# Tuning a nanobody against a class A beta-lactamase

How does a binder grip a surface where acidic side chains, small nonpolar patches and exposed loop backbone lie side by side? Covering the nonpolar parts is generally favourable, but any polar group buried along with them needs a partner to replace the water it loses. That is the problem posed by this site on a class A beta-lactamase catalytic domain-containing protein from Bacillaceae.

Target sequence: MSVAVELPSHSFHINGDSTYSAASLIKIPILLEGFRQAQEGKISLSDRVTIPKEGRVGGAGVLVSLSDHLTLTVEDLLTLMIIVSDNTASNLLIERLGSIAIQDLCDTLQLKQTMLRRKLMDFEAVEQGLNNYTSALDIISCLKVLDIGTEYSPTSRKKMLHILHQQQFDTKLPSRMDRGSVYIANKTGELPGVEHDSAIIKFREKTAYIAVLIDELGQNEPGKDTIAQIGKLMSDFLIKDNS

Starting nanobody (VHH) sequence: EVQLVESGGGLVQAGGSLRLFCAASGFDVRYFRIAWLRQAPGKRREWVADITIRGRTNYADSVKDRFTISRDNAKNTVSLQMNSLKPEDTAIYFCARERPPWGRANLREESDYSYWGQGTQVTVSS

A model of the two together, with the target as the first chain:
Amino acid sequence: MSVAVELPSHSFHINGDSTYSAASLIKIPILLEGFRQAQEGKISLSDRVTIPKEGRVGGAGVLVSLSDHLTLTVEDLLTLMIIVSDNTASNLLIERLGSIAIQDLCDTLQLKQTMLRRKLMDFEAVEQGLNNYTSALDIISCLKVLDIGTEYSPTSRKKMLHILHQQQFDTKLPSRMDRGSVYIANKTGELPGVEHDSAIIKFREKTAYIAVLIDELGQNEPGKDTIAQIGKLMSDFLIKDNS
Amino acid sequence: EVQLVESGGGLVQAGGSLRLFCAASGFDVRYFRIAWLRQAPGKRREWVADITIRGRTNYADSVKDRFTISRDNAKNTVSLQMNSLKPEDTAIYFCARERPPWGRANLREESDYSYWGQGTQVTVSS
């Protein structure tokens, strides 16, 4: 298990440098690259993309089930990639943004354990030993850049934060929080034996960043429960913190 | 191309020691669970030991405290130190890599692993 925490007054981590299979946490760097290219004028968030029927993938999301002639914006793809972890949207974004550009962003942000090596649901690549990786500390760095990083305009940061806030998967870090008292923006990851969640948590003028990465689970449910307990502790601490 | 090549087998007297090596190519051993399995004559391949992505080691009860699995990330190898060898340790020894998805627990079946090498014969005389 790895935990990384950034509070207003201090930070700590347990195995925060350890490399994990990223699962869907790799979608956070993809989101950051999408907004970086939009800000640089290489793409427009309003660019329309026809969603081909060929090459759609499941595992998570909705595009695999939608009609043949669907057209969405780049911003719609970024949104679906985050809020329902849509793997078809993610793969279209990887193609459009370029895997080299996404990796160059990770290198520029000094994400030492973060690697984009394959598309989502690419079982052939997986059999060849290619996978996507990250660490708890790398995810904390991504969340801080997304929220307050001067690499992005205030407008871009606000949009990215809003996308994360619209997250539909709330059964881990958010599940035991008082959602009426705290603002939470999160991204999950899940595989057999793997449970991840990462969040930006805000209460009044205070912000916390958290990433919890768990692998080697015999059953996934205890891992989800552990993450939910950590989320409760973090939100309670942030509410009570008087610094 | 993903490959695993076993070496270091041979004939040894009961109570002796032997060290097996598993050389990996086409992938980085630090990102995968690697296991040693063995096949005695007339038997199925059985799990012997593994080393996880986290470096945690697990052993079958029959070899616990006699065998030590280790990983060398710089050489991209996994080794099995076998001490206090018994005639029942006689088998062909294979190293194998976990099947996806990665990071699972309790991978103790032949079907949990892939990329089998040719194996290396260990013969323990009484």

Nothing here is measured: structures and outcomes alike are computed predictions. Residues are numbered sequentially along each chain, without an antibody numbering scheme. Every mutation is in the binder, whose recognition loops are CDR1, CDR2 and CDR3. Each round builds on the baseline, the best design so far, and is compared with it.

## Y31→H and R104→G

Is predicted binding stronger or weaker with Y31→H and R104→G? Neither; it is about equal.

In the baseline, Y31 of CDR1 rests against target T19 and Y133, and R104 of CDR3 against target P192. The variant cannot be placed reliably, so its contacts do not explain why the smaller residues are tolerated. The starting design remains the baseline.

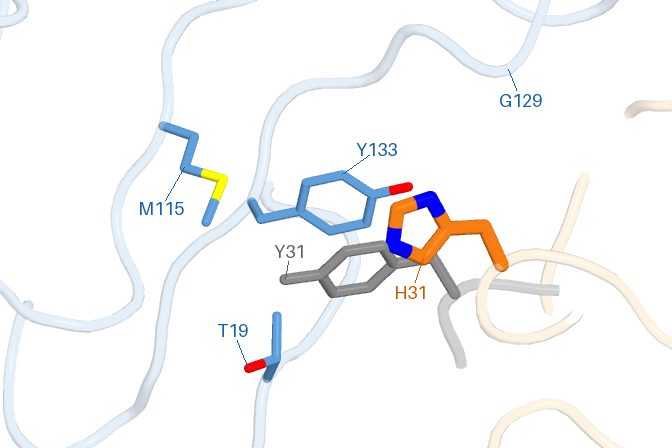
Y31→H near target T19, M115, G129 and Y133, with the old side chain gray, the new one orange and target residues blue. In every panel, a dashed line is a polar contact in that particular model; the discussion ignores those that don't recur across predictions.

## R33→E and R54→H

Is the version with R33→E and R54→H a better binder than the baseline? No, it is predicted to be a poorer one.

R33 in CDR1 has no consistent target contact. R54 in CDR2 forms a salt bridge with target D215, hydrogen-bonds to the T19 backbone and lies against Y20 and E216. The variant's pose is uncertain. Making the binder more negative near an acidic patch may hurt, but neither mutation can be blamed alone. Both are dropped.

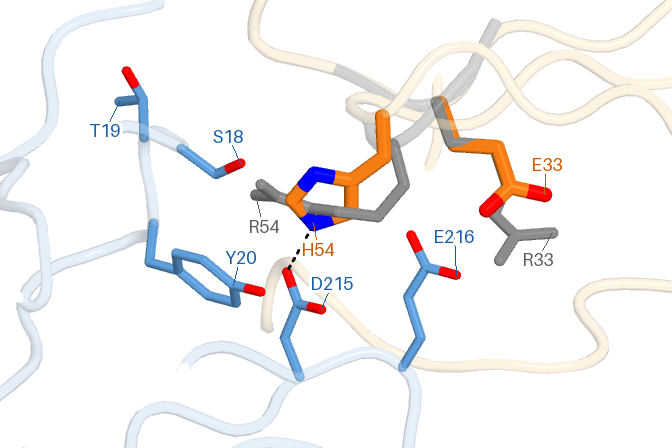
R54→H and R33→E, with target S18, T19, Y20, D215 and E216.

## R104→Y

Does R104→Y leave binding intact? No, it impairs predicted binding.

A flexible, charged CDR3 side chain beside target P192 becomes a rigid aromatic one. No dependable pose emerges, so the contacts cannot say why tyrosine fares poorly in this sequence. The baseline stays.

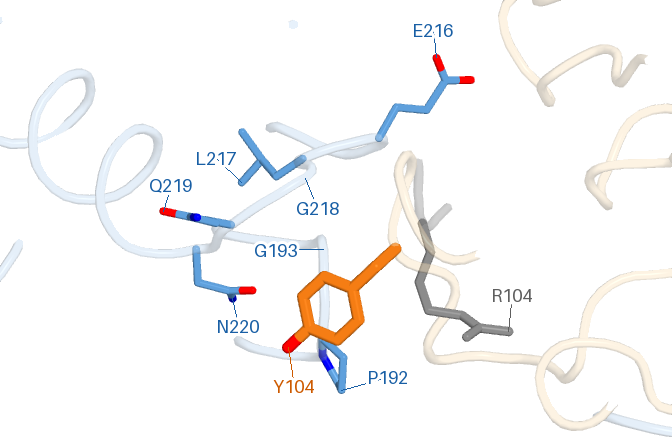
R104→Y, with target P192, G193 and E216 through N220.

## F32→G and N106→G

How do F32→G and N106→G affect recognition of the target? Predicted recognition suffers.

F32 in CDR1 covers target G129, while N106 in CDR3 only grazes target G218. The variant has no reliable placement. Lost ring contact or looser loops could be responsible, though the mutations are not separated. Neither is kept.

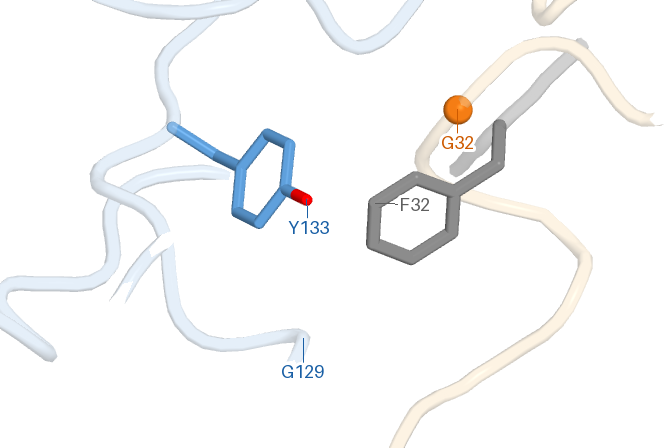
F32→G, with target G129 and Y133.

## P101→I and G103→K

What is the verdict on P101→I and G103→K? Unfavourable, with weaker predicted binding.

In CDR3, P101 sits against target L191 and P192, and G103 shares a backbone hydrogen bond with target E216. The new pose is unresolved. Proline restricts a backbone while glycine permits unusual turns, so replacing both may distort the loop. The baseline is unchanged.

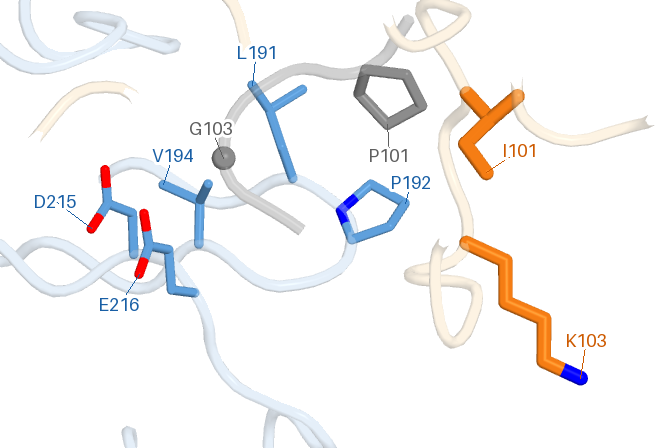
G103→K and P101→I laid onto the earlier design's pose, with target L191, P192, V194, D215 and E216.

## W102→G

Suppose W102→G were present: would the nanobody become a poorer binder? No, it is predicted to be about as good as before.

The CDR3 tryptophan leans on target V126, whereas glycine merely brushes target P192 and V194. Elsewhere, binder R54 gains a backbone hydrogen bond with target E216, and binder R97 a salt bridge with target E127. These may offset the missing ring. The baseline retains W102.

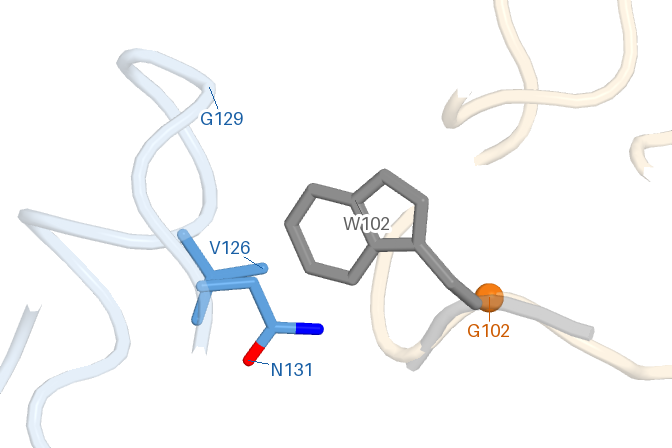
W102→G, with target V126, G129 and N131.

## P100→Y

Which word fits binding with P100→Y, stronger or weaker? Stronger, in the prediction.

Proline at this CDR3 position touches target V126 and E127. Tyrosine keeps those neighbours, reaches target F123 and hydrogen-bonds to E127. A ring with a polar tip plausibly suits this partly greasy, partly acidic helix. Binder R99 also gains a salt bridge with target E127, and binder P101 leaves target P192 while gaining contact with V126 and N131. This variant becomes the baseline.

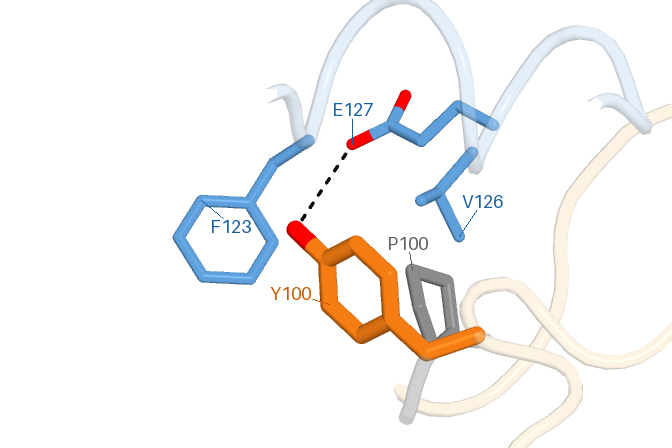
P100→Y, with target F123, V126 and E127.

## R104→Y alongside Y100

Does R104→Y make a better binder than this new baseline? Yes, it is predicted to be a far better one.

Where arginine meets only target P192, tyrosine spreads across P192, G193, G218 and Q219 and hydrogen-bonds to N220. The target's glycines leave backbone exposed, which probably suits a flat ring.

The surrounding CDR3 hydrogen bonds change too. Binder G103 switches its backbone partner from target E216 to P192, binder A105 pairs with the backbone of target L217, and binder P101 gains a backbone bond to target S21. Binder Y100 loses its bond to target E127.

The same mutation was harmful earlier, and the only difference is Y100, which may position the loop so that Y104 fits. Both tyrosines go forward.

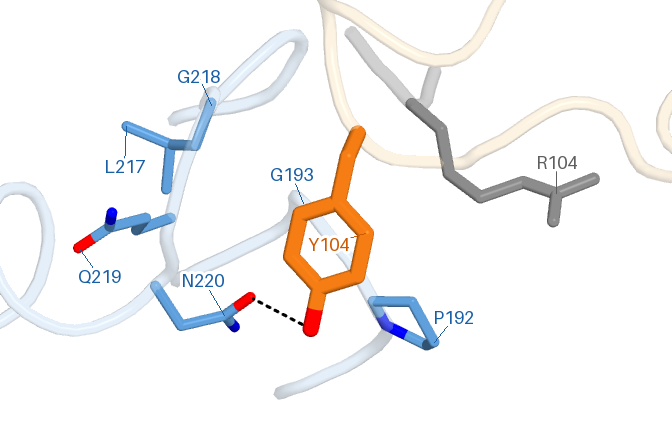
R104→Y, with target P192, G193 and L217 through N220.

## G103→S

Does binding survive G103→S intact? No, it is predicted to be severely impaired.

G103 supplies CDR3's backbone hydrogen bond to target P192, and the serine variant finds no trustworthy pose. Even a small side chain may crowd this close approach or disfavour the turn. Glycine stays.

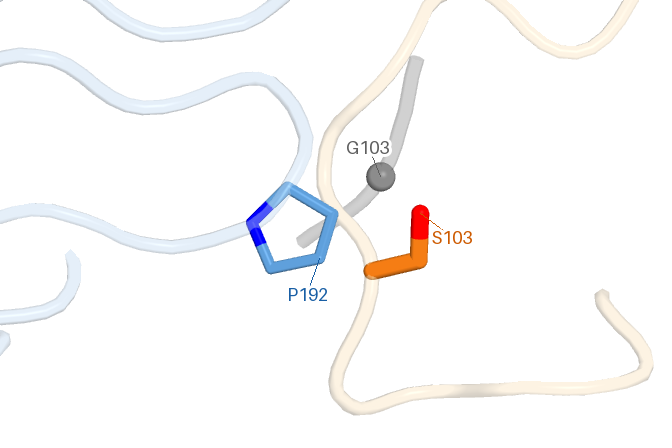
G103→S, with target P192.

## R54→F

What does R54→F do to recognition of the target? Modelled recognition suffers greatly.

Phenylalanine in CDR2 can reproduce neither arginine's salt bridge with target D215 nor its side-chain hydrogen bond to the target T19 backbone. The variant's placement is uncertain, but a bulky nonpolar ring seems ill suited to this acidic patch. The mutation is discarded.

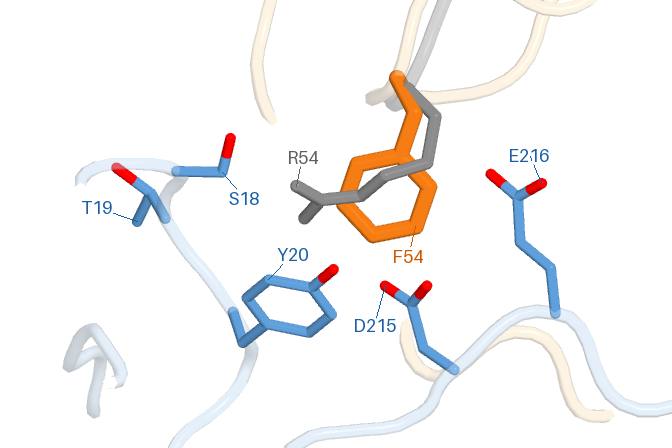
R54→F laid onto the earlier design's pose, with target S18, T19, Y20, D215 and E216.

## T52→H

What is the verdict on T52→H? Strongly unfavourable, with much weaker computed binding.

Like threonine, histidine at this CDR2 position touches and hydrogen-bonds to target E216. However, binder R54 loses contact with E216, binder G103 its bond to target P192, and binder Y104 its contact with target Q219. New hydrogen bonds, from binder Y100 to target E127 and between the backbones of binder W102 and target E216, apparently fail to compensate. The larger residue may displace the neighbouring loops. T52 is retained.

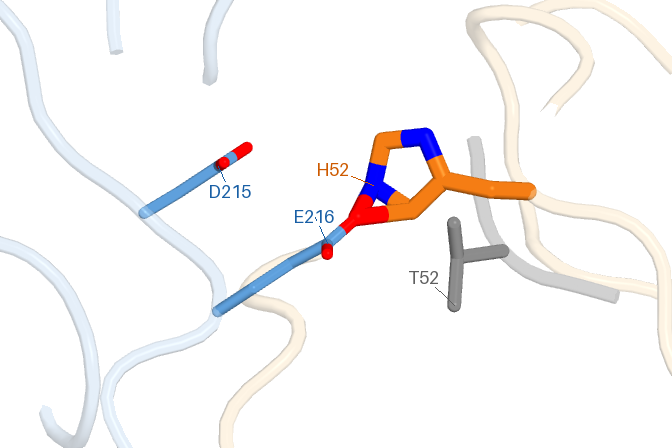
T52→H, with target D215 and E216.

## R33→K

Suppose the nanobody carried R33→K: would it be a poorer binder? Yes, it is predicted to be.

Neither residue at this CDR1 position contacts the target consistently. Yet binder G103 switches back from target P192 to E216, binder P101 loses its bond to target S21, and binder Y104 leaves target Q219. R33 may therefore support CDR3 indirectly, and it stays.

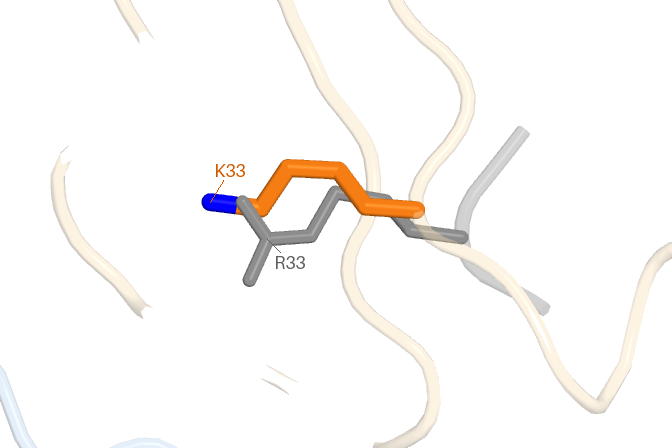
R33→K, with no target residue near enough to be drawn.

## A105→G

Stronger or weaker: which describes binding with A105→G? Weaker, as modelled.

A105 in CDR3 nestles against target E216 and pairs with the L217 backbone; glycine holds neither steadily. The bond from binder G103 to target P192 disappears again, as do the contacts of binder Y104 with target Q219 and binder P101 with target N131. In exchange, binder Y100 bonds to target E127, and binder W102 reaches target V194 and bonds to the E216 backbone. Extra flexibility may let the loop slip into a less useful arrangement. Alanine is kept.

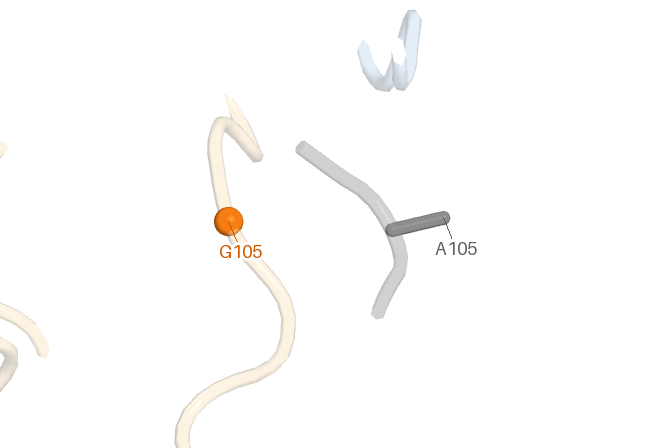
A105→G, with the old binder laid onto the new pose and no target residue near enough to be drawn.

## I53→T and R54→H

Is the version with I53→T and R54→H a better binder than the baseline? Yes, it is predicted to be the better one.

In CDR2, residue 53 only skims target D215 and E216 before and after. H54 gives up arginine's salt bridge and its contacts with target T19 and E216, but lies against target Y20 and D215 and hydrogen-bonds to D215. Binder Y115 gains a hydrogen bond to target E127.

Compact polar residues may suit this patch, although the credit cannot be divided between the mutations. The earlier setback with R54→H involved R33→E and a different baseline. This pair is carried forward.

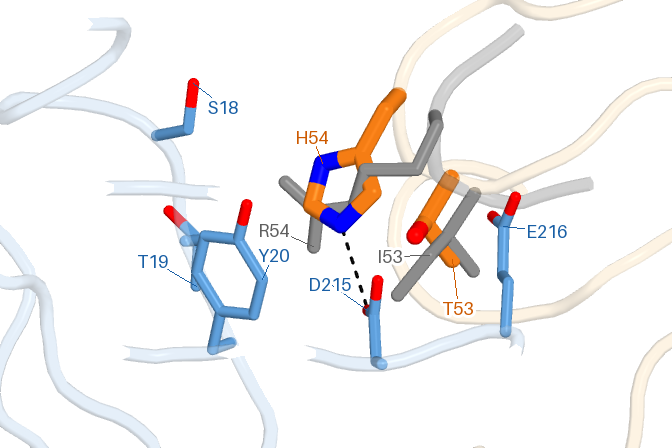
R54→H and I53→T, with target S18, T19, Y20, D215 and E216.

## H54→Y

Does H54→Y leave binding intact? No, predicted binding falls sharply.

Tyrosine preserves histidine's contacts with target Y20 and D215, including the hydrogen bond. But binder T52 loses its bond to target E216, and binder Y115 its bond to target E127. The longer side chain may keep its own partners by nudging the binder away from others. H54 remains.

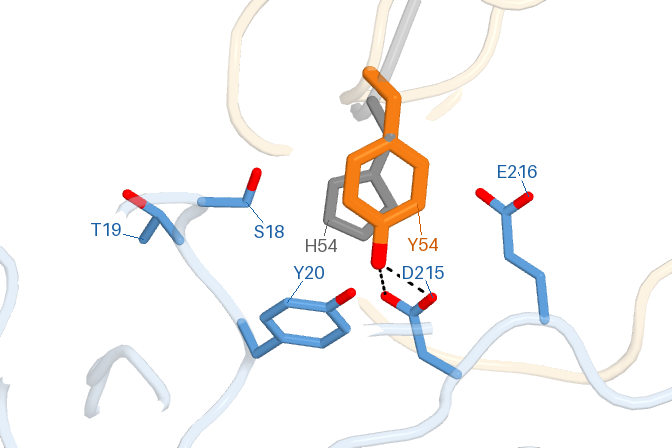
H54→Y, with target S18, T19, Y20, D215 and E216.

## G103→S alongside T53 and H54

How does G103→S affect recognition on this baseline? Predicted recognition suffers badly.

Binder G103 again pairs with the backbone of target P192, and again the serine variant cannot be positioned with confidence. The altered CDR2 does not appear to relax CDR3's need for glycine, so the baseline stands.

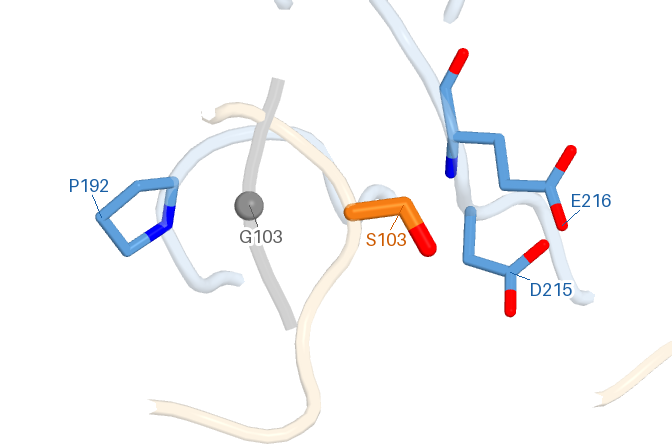
G103→S, with target P192, D215 and E216.

## P101→L and G103→S

What is the verdict on P101→L with G103→S? Very unfavourable, with much weaker binding expected.

In CDR3, P101 touches target V126 and N131 and makes a backbone hydrogen bond to S21, while binder G103 bonds to target P192. The variant's pose is unresolved. Since serine alone is very damaging, leucine's own effect is unknown, beyond offering no rescue. Neither is adopted.

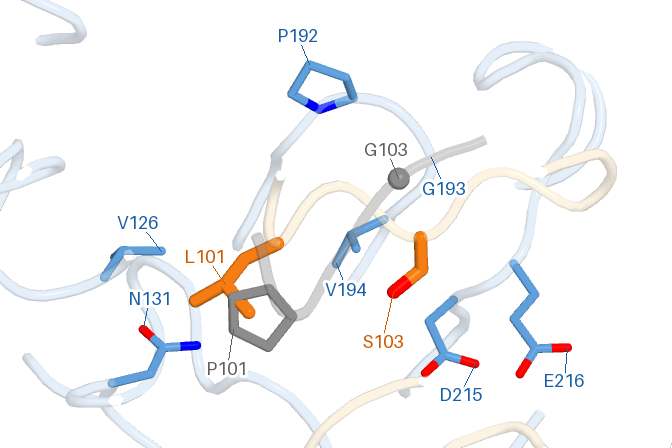
G103→S and P101→L, with target V126, N131, P192, G193, V194, D215 and E216.

## The resulting design

The best design carries I53→T, R54→H, P100→Y and R104→Y. It is predicted to bind far better than the starting nanobody, with a confidently modelled interface.

Final sequence: EVQLVESGGGLVQAGGSLRLFCAASGFDVRYFRIAWLRQAPGKRREWVADITTHGRTNYADSVKDRFTISRDNAKNTVSLQMNSLKPEDTAIYFCARERYPWGYANLREESDYSYWGQGTQVTVSS

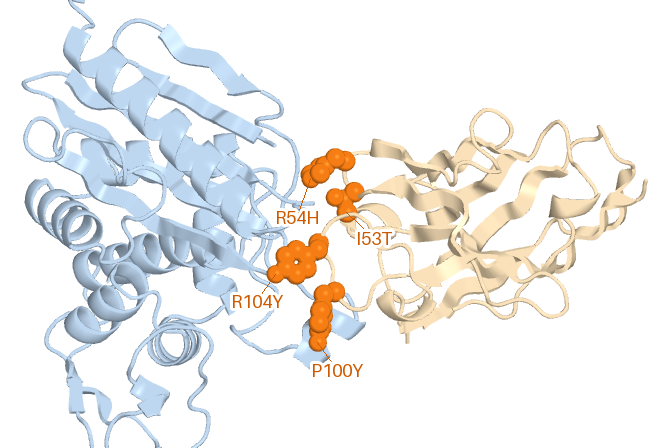
The whole final complex, with the target pale blue, the binder pale orange and side chains that differ from the start as orange spheres.

## What this target wants from a binder

The predictions favour a CDR3 with tyrosine at 100, against the target's F123, V126 and E127 helix, and tyrosine at 104, lying over target P192 and G193 and bonding to N220. Y104 helps only once Y100 is present. Binder P101, G103 and A105 supply backbone hydrogen bonds to target S21, P192 and L217, respectively. Binder W102 covers nonpolar target residues, although it is dispensable in the starting design.

Around this loop, the favoured binder keeps aromatic Y31 and F32 near target Y133 and G129, and R97, R99 and Y115 around target E127. Facing the target's acidic D215 and E216, the predictions prefer compact polar CDR2 residues: T52, with T53 and H54 as a pair.

They disfavour phenylalanine or tyrosine at binder position 54, histidine at 52, serine at 103 and glycine at 105. They also favour leaving binder R33 alone, since even lysine at this position, away from the target, disturbs the modelled CDR3 contacts.